The target is the disulfide bond formation protein DsbA from Massilia, possibly a single domain of it.

Target sequence: MPAIVSIHQDDHMIGSRDATIVLIEYGDYQCPYCRRAHAAVKHLQRRLGKQLLFAYRHFPLTNMHPYAEMAAEAAEAAGVQGRFWDMHDALFALQPQFGPHLVADLADRMEIDHDQLLDDLKRRRFQPVVERMAAEGTHLGAARTPTFFINGERHTGDSDEASLATAIMRFVA

Starting nanobody (VHH), numbered sequentially along the chain: QVQLQESGGGLVQAGGSLRLSCAASGNLSSLPLIGWYRQAPGKEREFVAAIFRDGDAVYADSVKGRFTISRDNAKNTVYLQMNSLKPEDTAVYYCASLDLRYWGQGTQVTVSS

Predicted complex (target, then binder):
């Protein structure tokens, strides 16, 4: 049986664990392709409902995107306060305007402790988690962002909704 | 449990048109994404087109602009309108959903030159 990329218990997930389709993204909050893919994934989540389980993993392109790692750490920091997906969505919505002050403002709007979030960022509390996810992505064949895995197989096509839906339907074989 | 049945195949001359039907035995609206596939002799089954519950559709590159997938919820049926048919479109055509456990017999489309 071939090895497949699978969901871990620590993954940030949304959807049903009984879903027929498991979609895993390695992404970067400063990547314009990831912002477009975020819209495509939101659309697929609405359309596929219980048929889709989605997980997001960090793959910041630190050489190209100076705030991508901080944004990933901010999403993790919001996550321990129960707001991972809210911060995730907000970071993509505000992508061109990143900076530490913007992230603190987002924390306030989400009713999470922004002093704790800023302290987590200053201490680099979640840098090891983000680094491990990026290293895992490289090992599994992610070379760019976004990289998607569908039912454990790396998606090699475009990341727009039509391309993802086409790839999903090929698993009906 | 919804079952799907294909029909509408036949013999047609190149450049011609044909409409395939995929009739659902149960509530079509319970299936969020339904697709058409085809298999030519000696080849692997390939994706052709799919339609979401809301009517939006996706197509394989080889059929874009020539084929149109649609749905009629009142008749509990999904259609594949095939225009500008080519001999390369000759295949057995199947419809399926994401939770398919088996393939039906399909419907034969033969495009003569």
């Amino acid at each position: 049986m071939p090895a497949i990329v699978s969901i871990h218990q620590d993954d940030h997930m949304i959807g049903s664990r009984d879903a027929t389709i498991v979609l895993i993204e390695y992404g970067d909050y400063q990547c314009p392709y990831c912002r477009r893919a975020h819209a495509a994934v939101k659309h697929l989540q609405r359309r596929l409902g219980k048929q889709l389980l989605f997980a997001y993993r960090h793959f910041p392109l630190t050489n190209m995107h100076p705030y991508a790692e901080m944004a990933a750490e901010a999403a993790e920091a919001a996550g321990v306060q129960g707001r991972f997906w809210d911060m995730h969505d907000a970071l993509f919505a505000l992508q061109p305007q990143f900076g530490p002050h913007l992230v603190a403002d987002l924390a306030d709007r989400m009713e999470i402790d922004h002093d704790q979030l800023l302290d987590d960022l200053k201490r680099r509390r979640f840098q090891p988690v983000v680094e491990r996810m990026a290293a895992e992505g490289t090992h599994l064949g992610a070379a760019r962002t976004p990289t998607f895995f569908i039912n454990g197989e790396r998606h090699t096509g475009d990341s727009d909704e039509a391309s993802l839906a086409t790839a999903i339907m090929r698993f009906v074989a | 449990q919804v079952q799907l049945q294909e029909s509408g195949g036949g013999l047609v001359q190149a450049g011609g048109s044909l409409r395939l039907s995929c009739a659902a035995s149960g509530n079509l609206s319970s299936l969020p994404l339904i697709g058409w596939y085809r298999q030519a002799p000696g080849k692997e089954r390939e994706f052709v087109a799919a339609i979401f519950r809301d009517g939006d559709a996706v197509y394989a590159d080889s059929v874009k602009g020539r084929f149109t997938i649609s749905r009629d919820n009142a008749k509990n049926t999904v259609y594949l309108q095939m225009n500008s048919l080519k001999p390369e479109d000759t295949a057995v055509y199947y419809c399926a959903s994401l939770d398919l456990r088996y393939w039906g017999q399909g419907t034969q489309v033969t495009v003569s030159s």

Every structure and effect here comes from comparing computed predictions, not from measurement.

## Variant 1: P32G + L33F

The edits modeled here are P32G + L33F, and they appear to impair binding severely relative to the starting design, which remains the incumbent. In the binder's CDR1, Pro32 brushes target Arg47, Leu48 and Gln51, while Leu33 rests against target Leu48 and Met169. The variant cannot be placed reliably, so its contacts are unknown. Glycine may loosen the loop, or phenylalanine may crowd the hydrophobic patch.

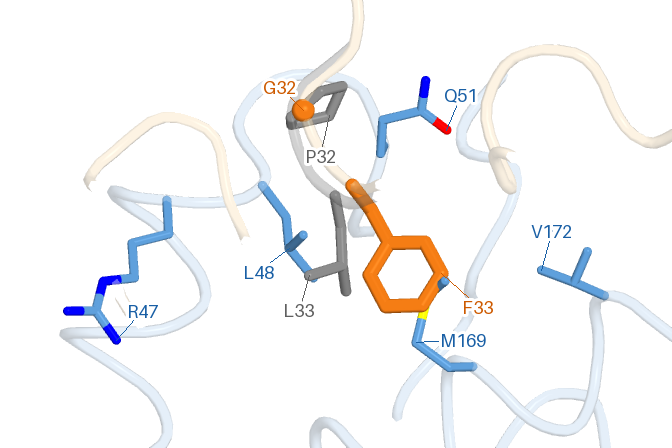
P32G + L33F is laid onto the incumbent's pose, with old side chains gray, new ones orange, and target residues, including Leu48 and Met169, blue. Here and below, any dashes link polar atoms that lie close in one sampled model; the discussion ignores those that don't recur across predictions.

## Variant 2: L33K + F52M

L33K + F52M versus the incumbent: the variant is predicted to bind far more weakly and is dropped. The binder's CDR2 residue Phe52 lies against target Leu44, Arg47 and Ala165. No dependable complex emerges after the edits. Plausibly, lysine brings an unpaired charge to the nonpolar surface under binder Leu33, while methionine gives up the ring's broad, rigid face.

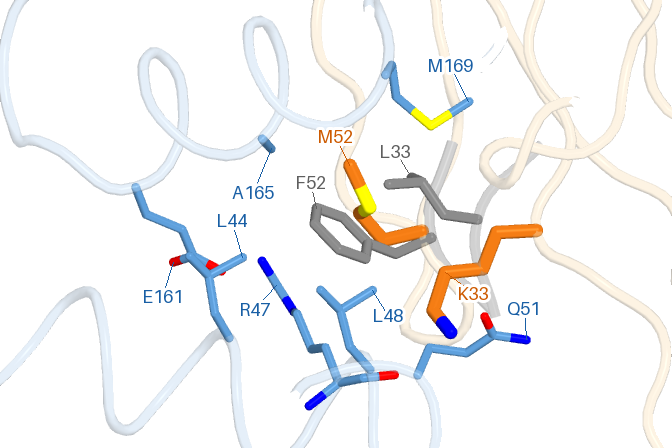
L33K + F52M is overlaid on the incumbent's pose near target Leu44, Arg47, Leu48 and Met169.

## Variant 3: V58A + Y59F

V58A + Y59F renders the binder much less sticky in the prediction, so neither edit is kept. In CDR2, binder Val58 meets target Ala162, and binder Tyr59 grazes target Thr166 on the same helix. Both edits only trim a side chain, yet the binding mode becomes uncertain. Lost packing may contribute, but these modest contacts do not explain so large a drop.

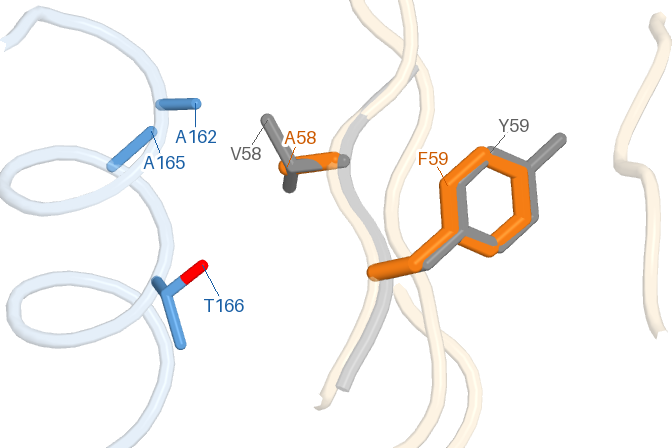
V58A + Y59F is shown with target Ala162, Ala165 and Thr166.

## Variant 4: L33I + F52Q

The model says L33I + F52Q greatly weakens the interface, and the incumbent stays. Isoleucine moves the branch point of the binder side chain facing target Leu48 and Met169. Glutamine puts a polar amide where a ring covered target Leu44 and Ala165. Either could spoil hydrophobic packing, though there is no trustworthy structure to check.

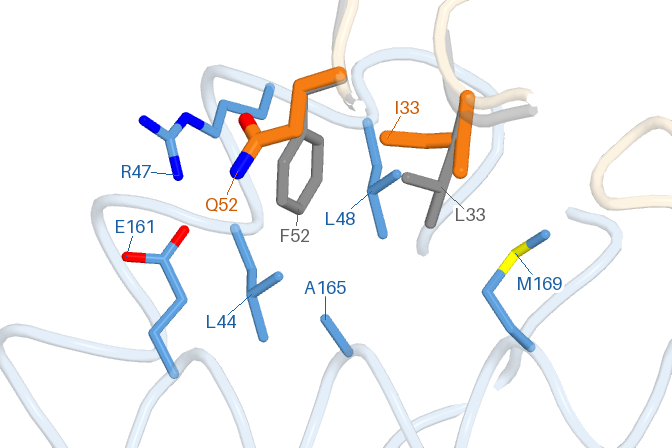
L33I + F52Q is superimposed on the incumbent's pose beside target Leu44, Leu48, Ala165 and Met169.

## Variant 5: Y59H + S97V

Modeled next is Y59H + S97V, which appears to harm binding badly and is discarded. Binder Tyr59 only skims target Thr166, and binder Ser97 in CDR3 hardly reaches target Val172. The variant has no convincing placement. Such light contacts offer little explanation, and an effect on the binder's own loop shape is only a possibility.

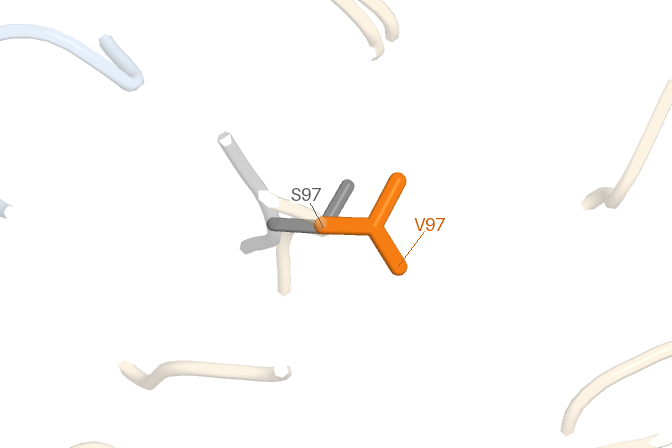
S97V is shown, with no target residue near enough to draw.

## Variant 6: F52W + D56R

Set against the incumbent, F52W + D56R is expected to bind much more weakly and is not retained. Binder Asp56 in CDR2 lies against target Arg47 and forms a salt bridge with it. Arginine would turn that attraction into repulsion, and tryptophan needs more room than binder Phe52 beside the same target residue. Both explanations are inferences, since the new arrangement is unresolved.

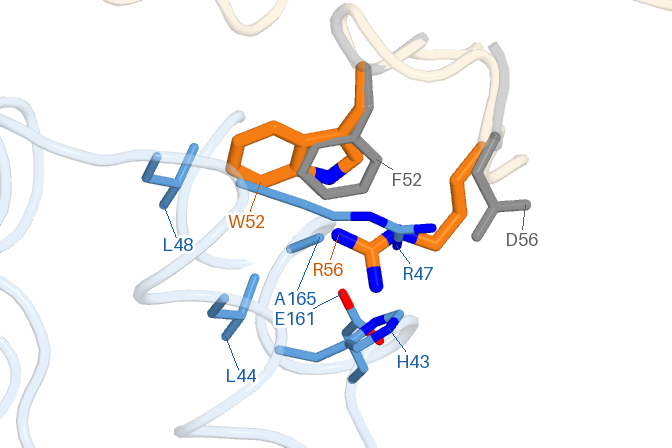
F52W + D56R is laid onto the incumbent's pose near target Leu44, Arg47, Glu161 and Ala165.

## Variant 7: V58D + Y59M

V58D + Y59M makes the modeled binder far less sticky, leaving the incumbent in place. Aspartate would put a charge where binder Val58 touches the methyl group of target Ala162, and methionine replaces the binder's ring near target Thr166. No credible docking results, perhaps because partly burying a carboxylate is costly.

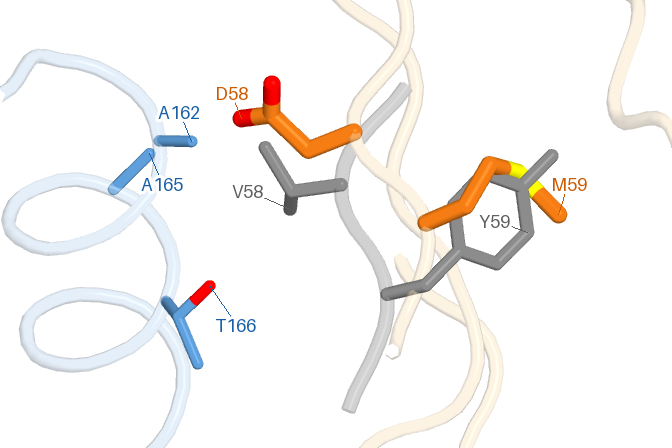
V58D + Y59M appears beside target Ala162, Ala165 and Thr166.

## Variant 8: P32K + D54W

According to the model, P32K + D54W weakens the interface sharply, and the pair is set aside. Binder Asp54 in CDR2 also forms a salt bridge with target Arg47, which tryptophan cannot do. Lysine at binder position 32 adds positive charge near that arginine. The variant's position is uncertain, but poorer charge matching is a reasonable guess.

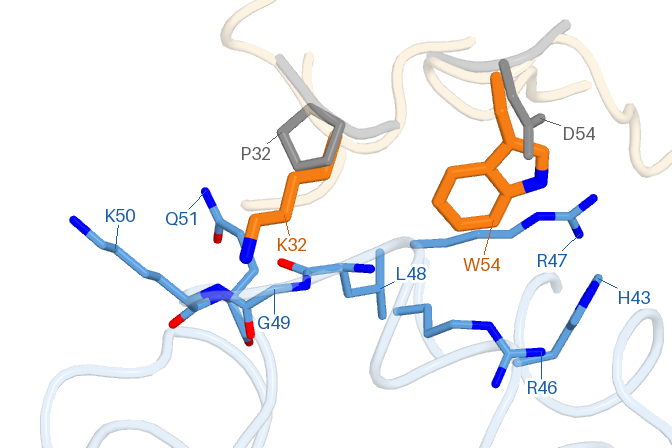
P32K + D54W is overlaid on the incumbent's pose by target Arg46, Arg47, Leu48 and Gln51.

## Variant 9: D54N + D56E

This case models D54N + D56E, which appears to impair binding heavily and is dropped. Both binder aspartates pair with target Arg47. Asparagine removes a charge, while glutamate keeps one on a longer arm. No reliable complex is found, suggesting that even conservative edits can upset this arrangement.

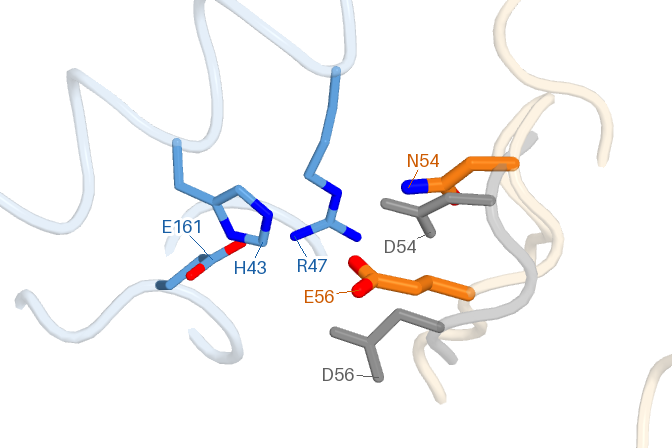
D54N + D56E is shown with target His43, Arg47 and Glu161.

## Variant 10: G35S + S97D

G35S + S97D versus the incumbent: predicted binding is far weaker, and nothing carries forward. Binder Gly35 in CDR1 just reaches target Met169, as binder Ser97 does target Val172. The new contacts cannot be read with confidence. Serine may take space that the methionine needs, and aspartate may be poorly hydrated near the valine.

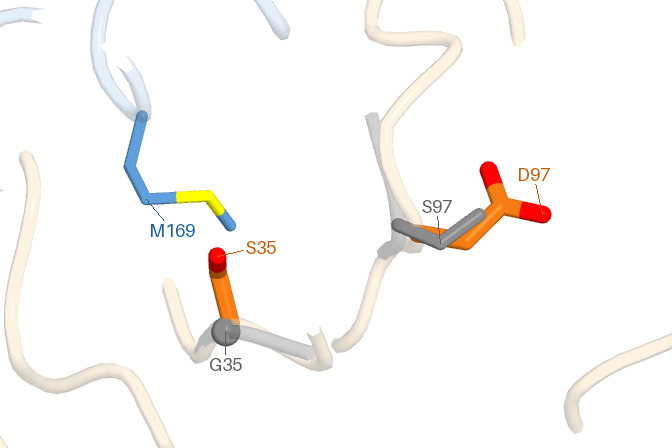
G35S + S97D is superimposed on the incumbent's pose next to target Met169.

## Variant 11: P32N + G35V

P32N + G35V is computed to leave the binder much less sticky and is rejected. Asparagine removes proline's backbone constraint where CDR1 brushes target Arg47, Leu48 and Gln51, while valine adds bulk near target Met169. No clear binding mode remains. As in variant 10, binder position 35 may lack room for a side chain, though neither variant tests that alone.

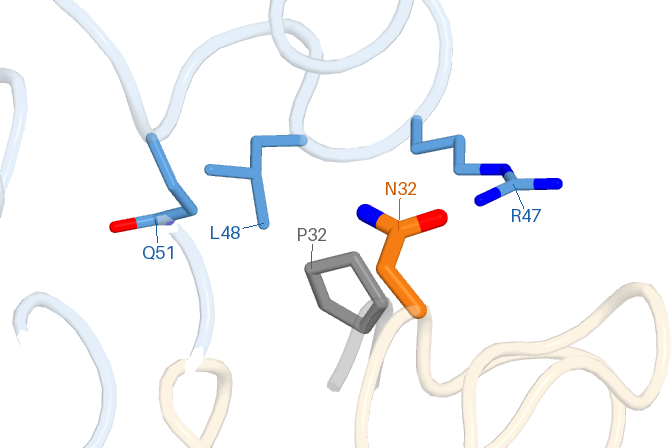
P32N appears with target Arg47, Leu48 and Gln51.

## Variant 12: V58L + L98D

The model has V58L + L98D weakening the interface drastically, so the incumbent holds. Binder Leu98 in CDR3 nestles among target Ile21, Gln51, Ile168, Met169 and Val172, a mostly nonpolar site where strand, loop and helix meet. Aspartate probably suits it poorly, and the longer leucine may also crowd target Ala162. The variant's placement is too uncertain to tell.

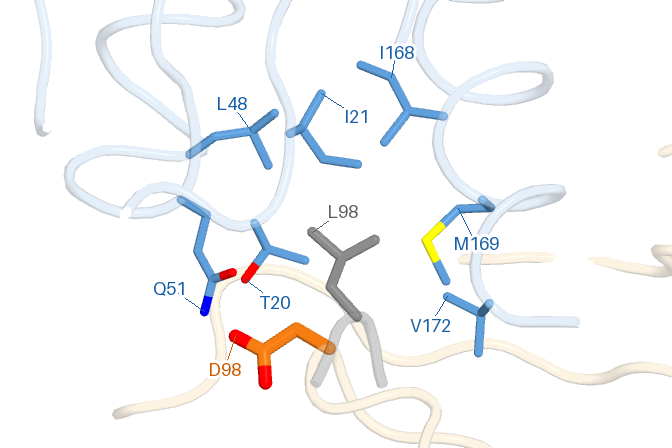
L98D is laid onto the incumbent's pose among target Ile21, Gln51, Ile168, Met169 and Val172.

## Variant 13: F52W + D54L

When F52W + D54L is modeled, binding appears greatly impaired, and both edits are discarded. Leucine cannot keep binder Asp54's salt bridge to target Arg47, and tryptophan enlarges the ring against target Leu44 and Ala165. There is no dependable structure. As in variant 6, tryptophan arrives with the loss of an aspartate, so its own effect is unknown.

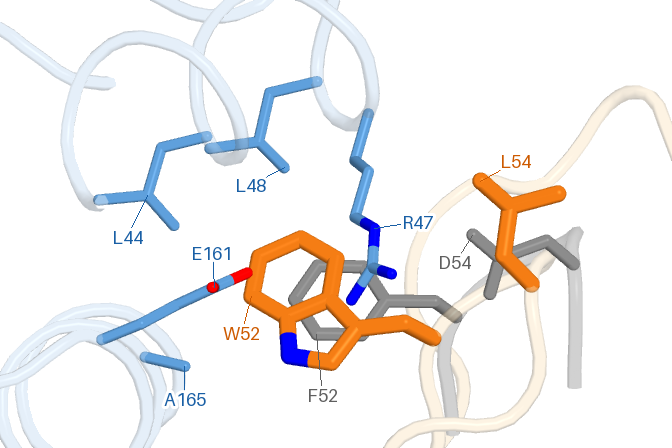
F52W + D54L is shown near target Leu44, Arg47 and Ala165.

## Variant 14: L33G + F52M

Compared with the incumbent, L33G + F52M has far weaker predicted binding and is not kept. Glycine removes the binder side chain that meets target Leu48 and Met169, and methionine replaces the ring against target Arg47 and Ala165. The complex becomes ill defined, possibly through lost packing, a floppier CDR1, or both.

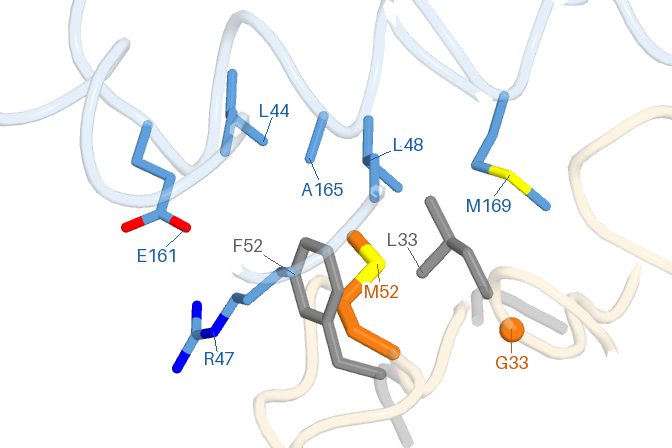
L33G + F52M is overlaid on the incumbent's pose beside target Arg47, Leu48, Ala165 and Met169.

## Variant 15: L33A + L98I

L33A + L98I renders the binder far stickier in the prediction, and this variant becomes the incumbent. Binder Ala33 keeps target Met169 but releases Leu48. Binder Ile98 holds target Ile21, Gln51, Met169 and Val172 but loses Ile168. Elsewhere, binder Phe52 leaves target Leu44 and gains Leu48 and Met169, while the binder's framework Phe47 gains target Arg170.

Alanine may make room for the Phe52 ring to settle onto the hydrophobic patch. That would fit the earlier losses at binder position 33, each of which either enlarged the residue or also replaced Phe52. Still, the gain cannot be divided between the two edits.

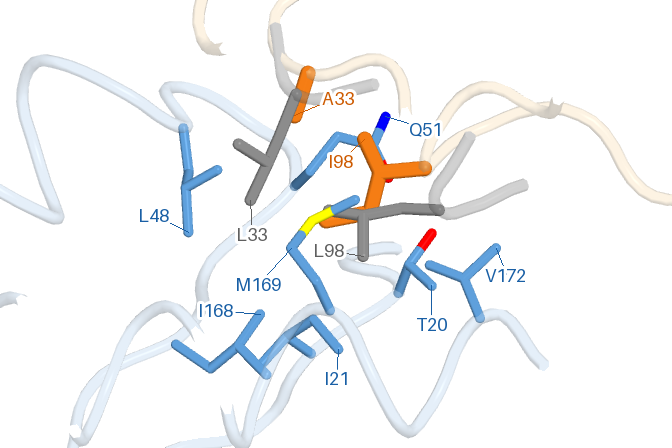
L33A + L98I appears with target Ile21, Leu48, Gln51, Met169 and Val172.

## Variant 16: I34V + D56W

The model says I34V + D56W strongly weakens the interface, so variant 15 remains the incumbent. Binder Val34 in CDR1 grazes target Met169 just as isoleucine did. Binder Trp56 gives up the salt bridge but still lies against target Arg47, and now reaches Glu161, Ala162 and Ala165. Farther away, binder Tyr37, Ile98 and Trp103 lose their packing against target Ala173, Met169 and Val172, respectively. The losses may together outweigh the added surface.

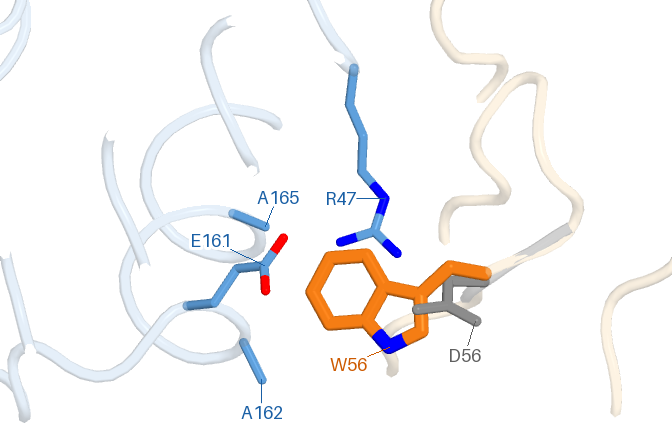
D56W is shown with target Arg47, Glu161, Ala162 and Ala165.

## Variant 17: P32S + D56W

The pair modeled here is P32S + D56W, which appears to enhance binding and joins the incumbent. Binder Ser32 rests on target Leu48, as proline does in variant 15. Binder Trp56 again trades the salt bridge for packing across target Arg47, Glu161, Ala162 and Ala165. Binder Ile98 gains target Thr20 and loses Met169, and binder Asp99 leaves target Gln51.

Tryptophan has the same partners as in variant 16, so those contacts cannot explain the opposite outcome. Here binder Tyr37 and Trp103 keep their packing, suggesting that the accompanying CDR1 edit affects how the whole binder sits.

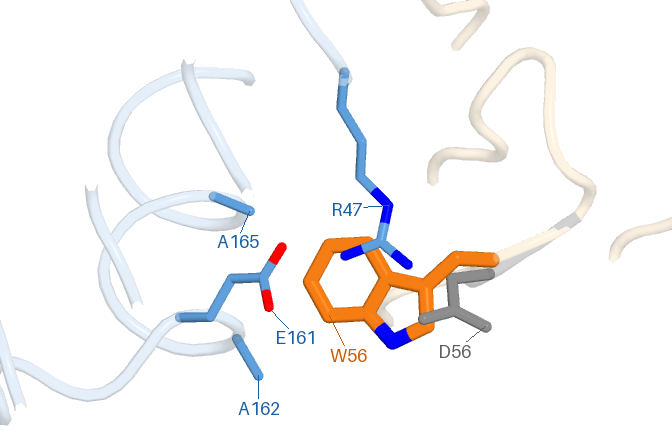
D56W appears beside target Arg47, Glu161, Ala162 and Ala165.

## Variant 18: I34V + L100I

I34V + L100I versus the incumbent: the variant is predicted to bind tighter, and both edits are kept. Binder residue 34 loses its faint touch on target Met169, and binder residue 100 in CDR3 has no persistent target contact before or after. Binder Ile98 gains target Leu48, so the benefit may be indirect, through loop positioning. Since I34V also appears in variant 16, it is no dependable gain by itself.

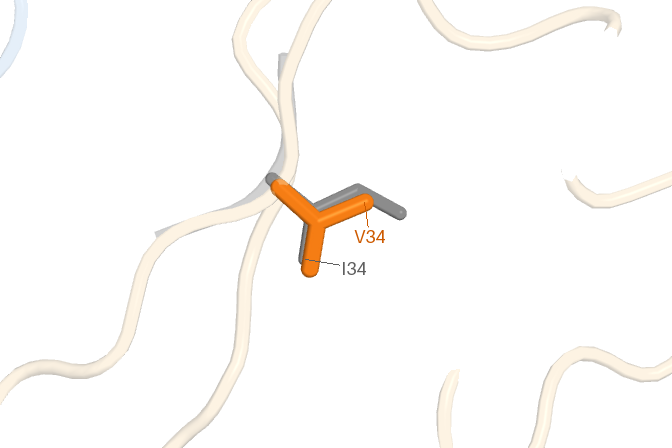
I34V is shown, with no target residue close enough to include.

## What the target favors

The best design overall is variant 18, carrying P32S + L33A + I34V + D56W + L98I + L100I. Its interface is confidently modeled, and its predicted binding is far better than that of the starting design.

Final sequence: QVQLQESGGGLVQAGGSLRLSCAASGNLSSLSAVGWYRQAPGKEREFVAAIFRDGWAVYADSVKGRFTISRDNAKNTVYLQMNSLKPEDTAVYYCASIDIRYWGQGTQVTVSS

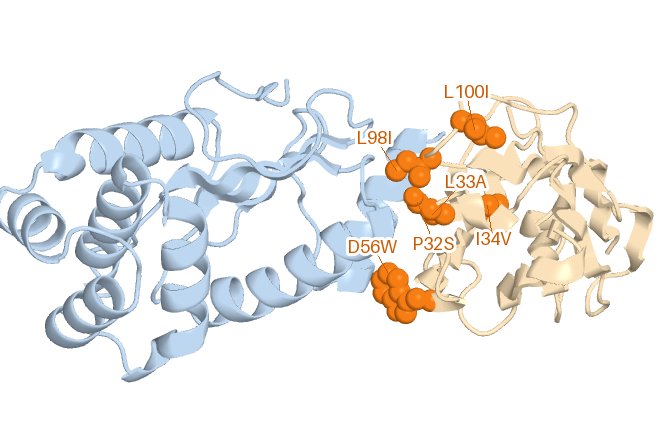
The whole final complex shows the target in pale blue and the binder in pale orange, with side chains changed from the start as orange spheres.

The predictions favor a mostly hydrophobic binder face over the target's helical surface around Leu48, Met169 and Val172. Target Met169 is surrounded by the binder's small Ala33 and Ala50 and aromatic Phe47 and Phe52, and its backbone hydrogen bonds to binder Tyr37. The framework rings of Tyr37 and Trp103 cover target Val172 and Ala173. Binder position 98 suits a branched aliphatic residue, with isoleucine reaching target Thr20, Ile21, Leu48, Gln51 and Val172.

Around target Arg47, the favored design keeps a salt bridge from binder Asp54. Binder position 56 can exchange its charge for a broad aromatic face, as it does alongside Ser32, while binder Val58 supplies a compact nonpolar contact with target Ala162.

The predictions disfavor variants that put charge at binder positions 33, 58 or 98, add positive charge near target Arg47, replace binder Phe52 or Asp54, or give binder Gly35 a side chain. Because every edit comes paired, these preferences are inferred from combinations, and an edit that loses in one setting can still belong in a better design.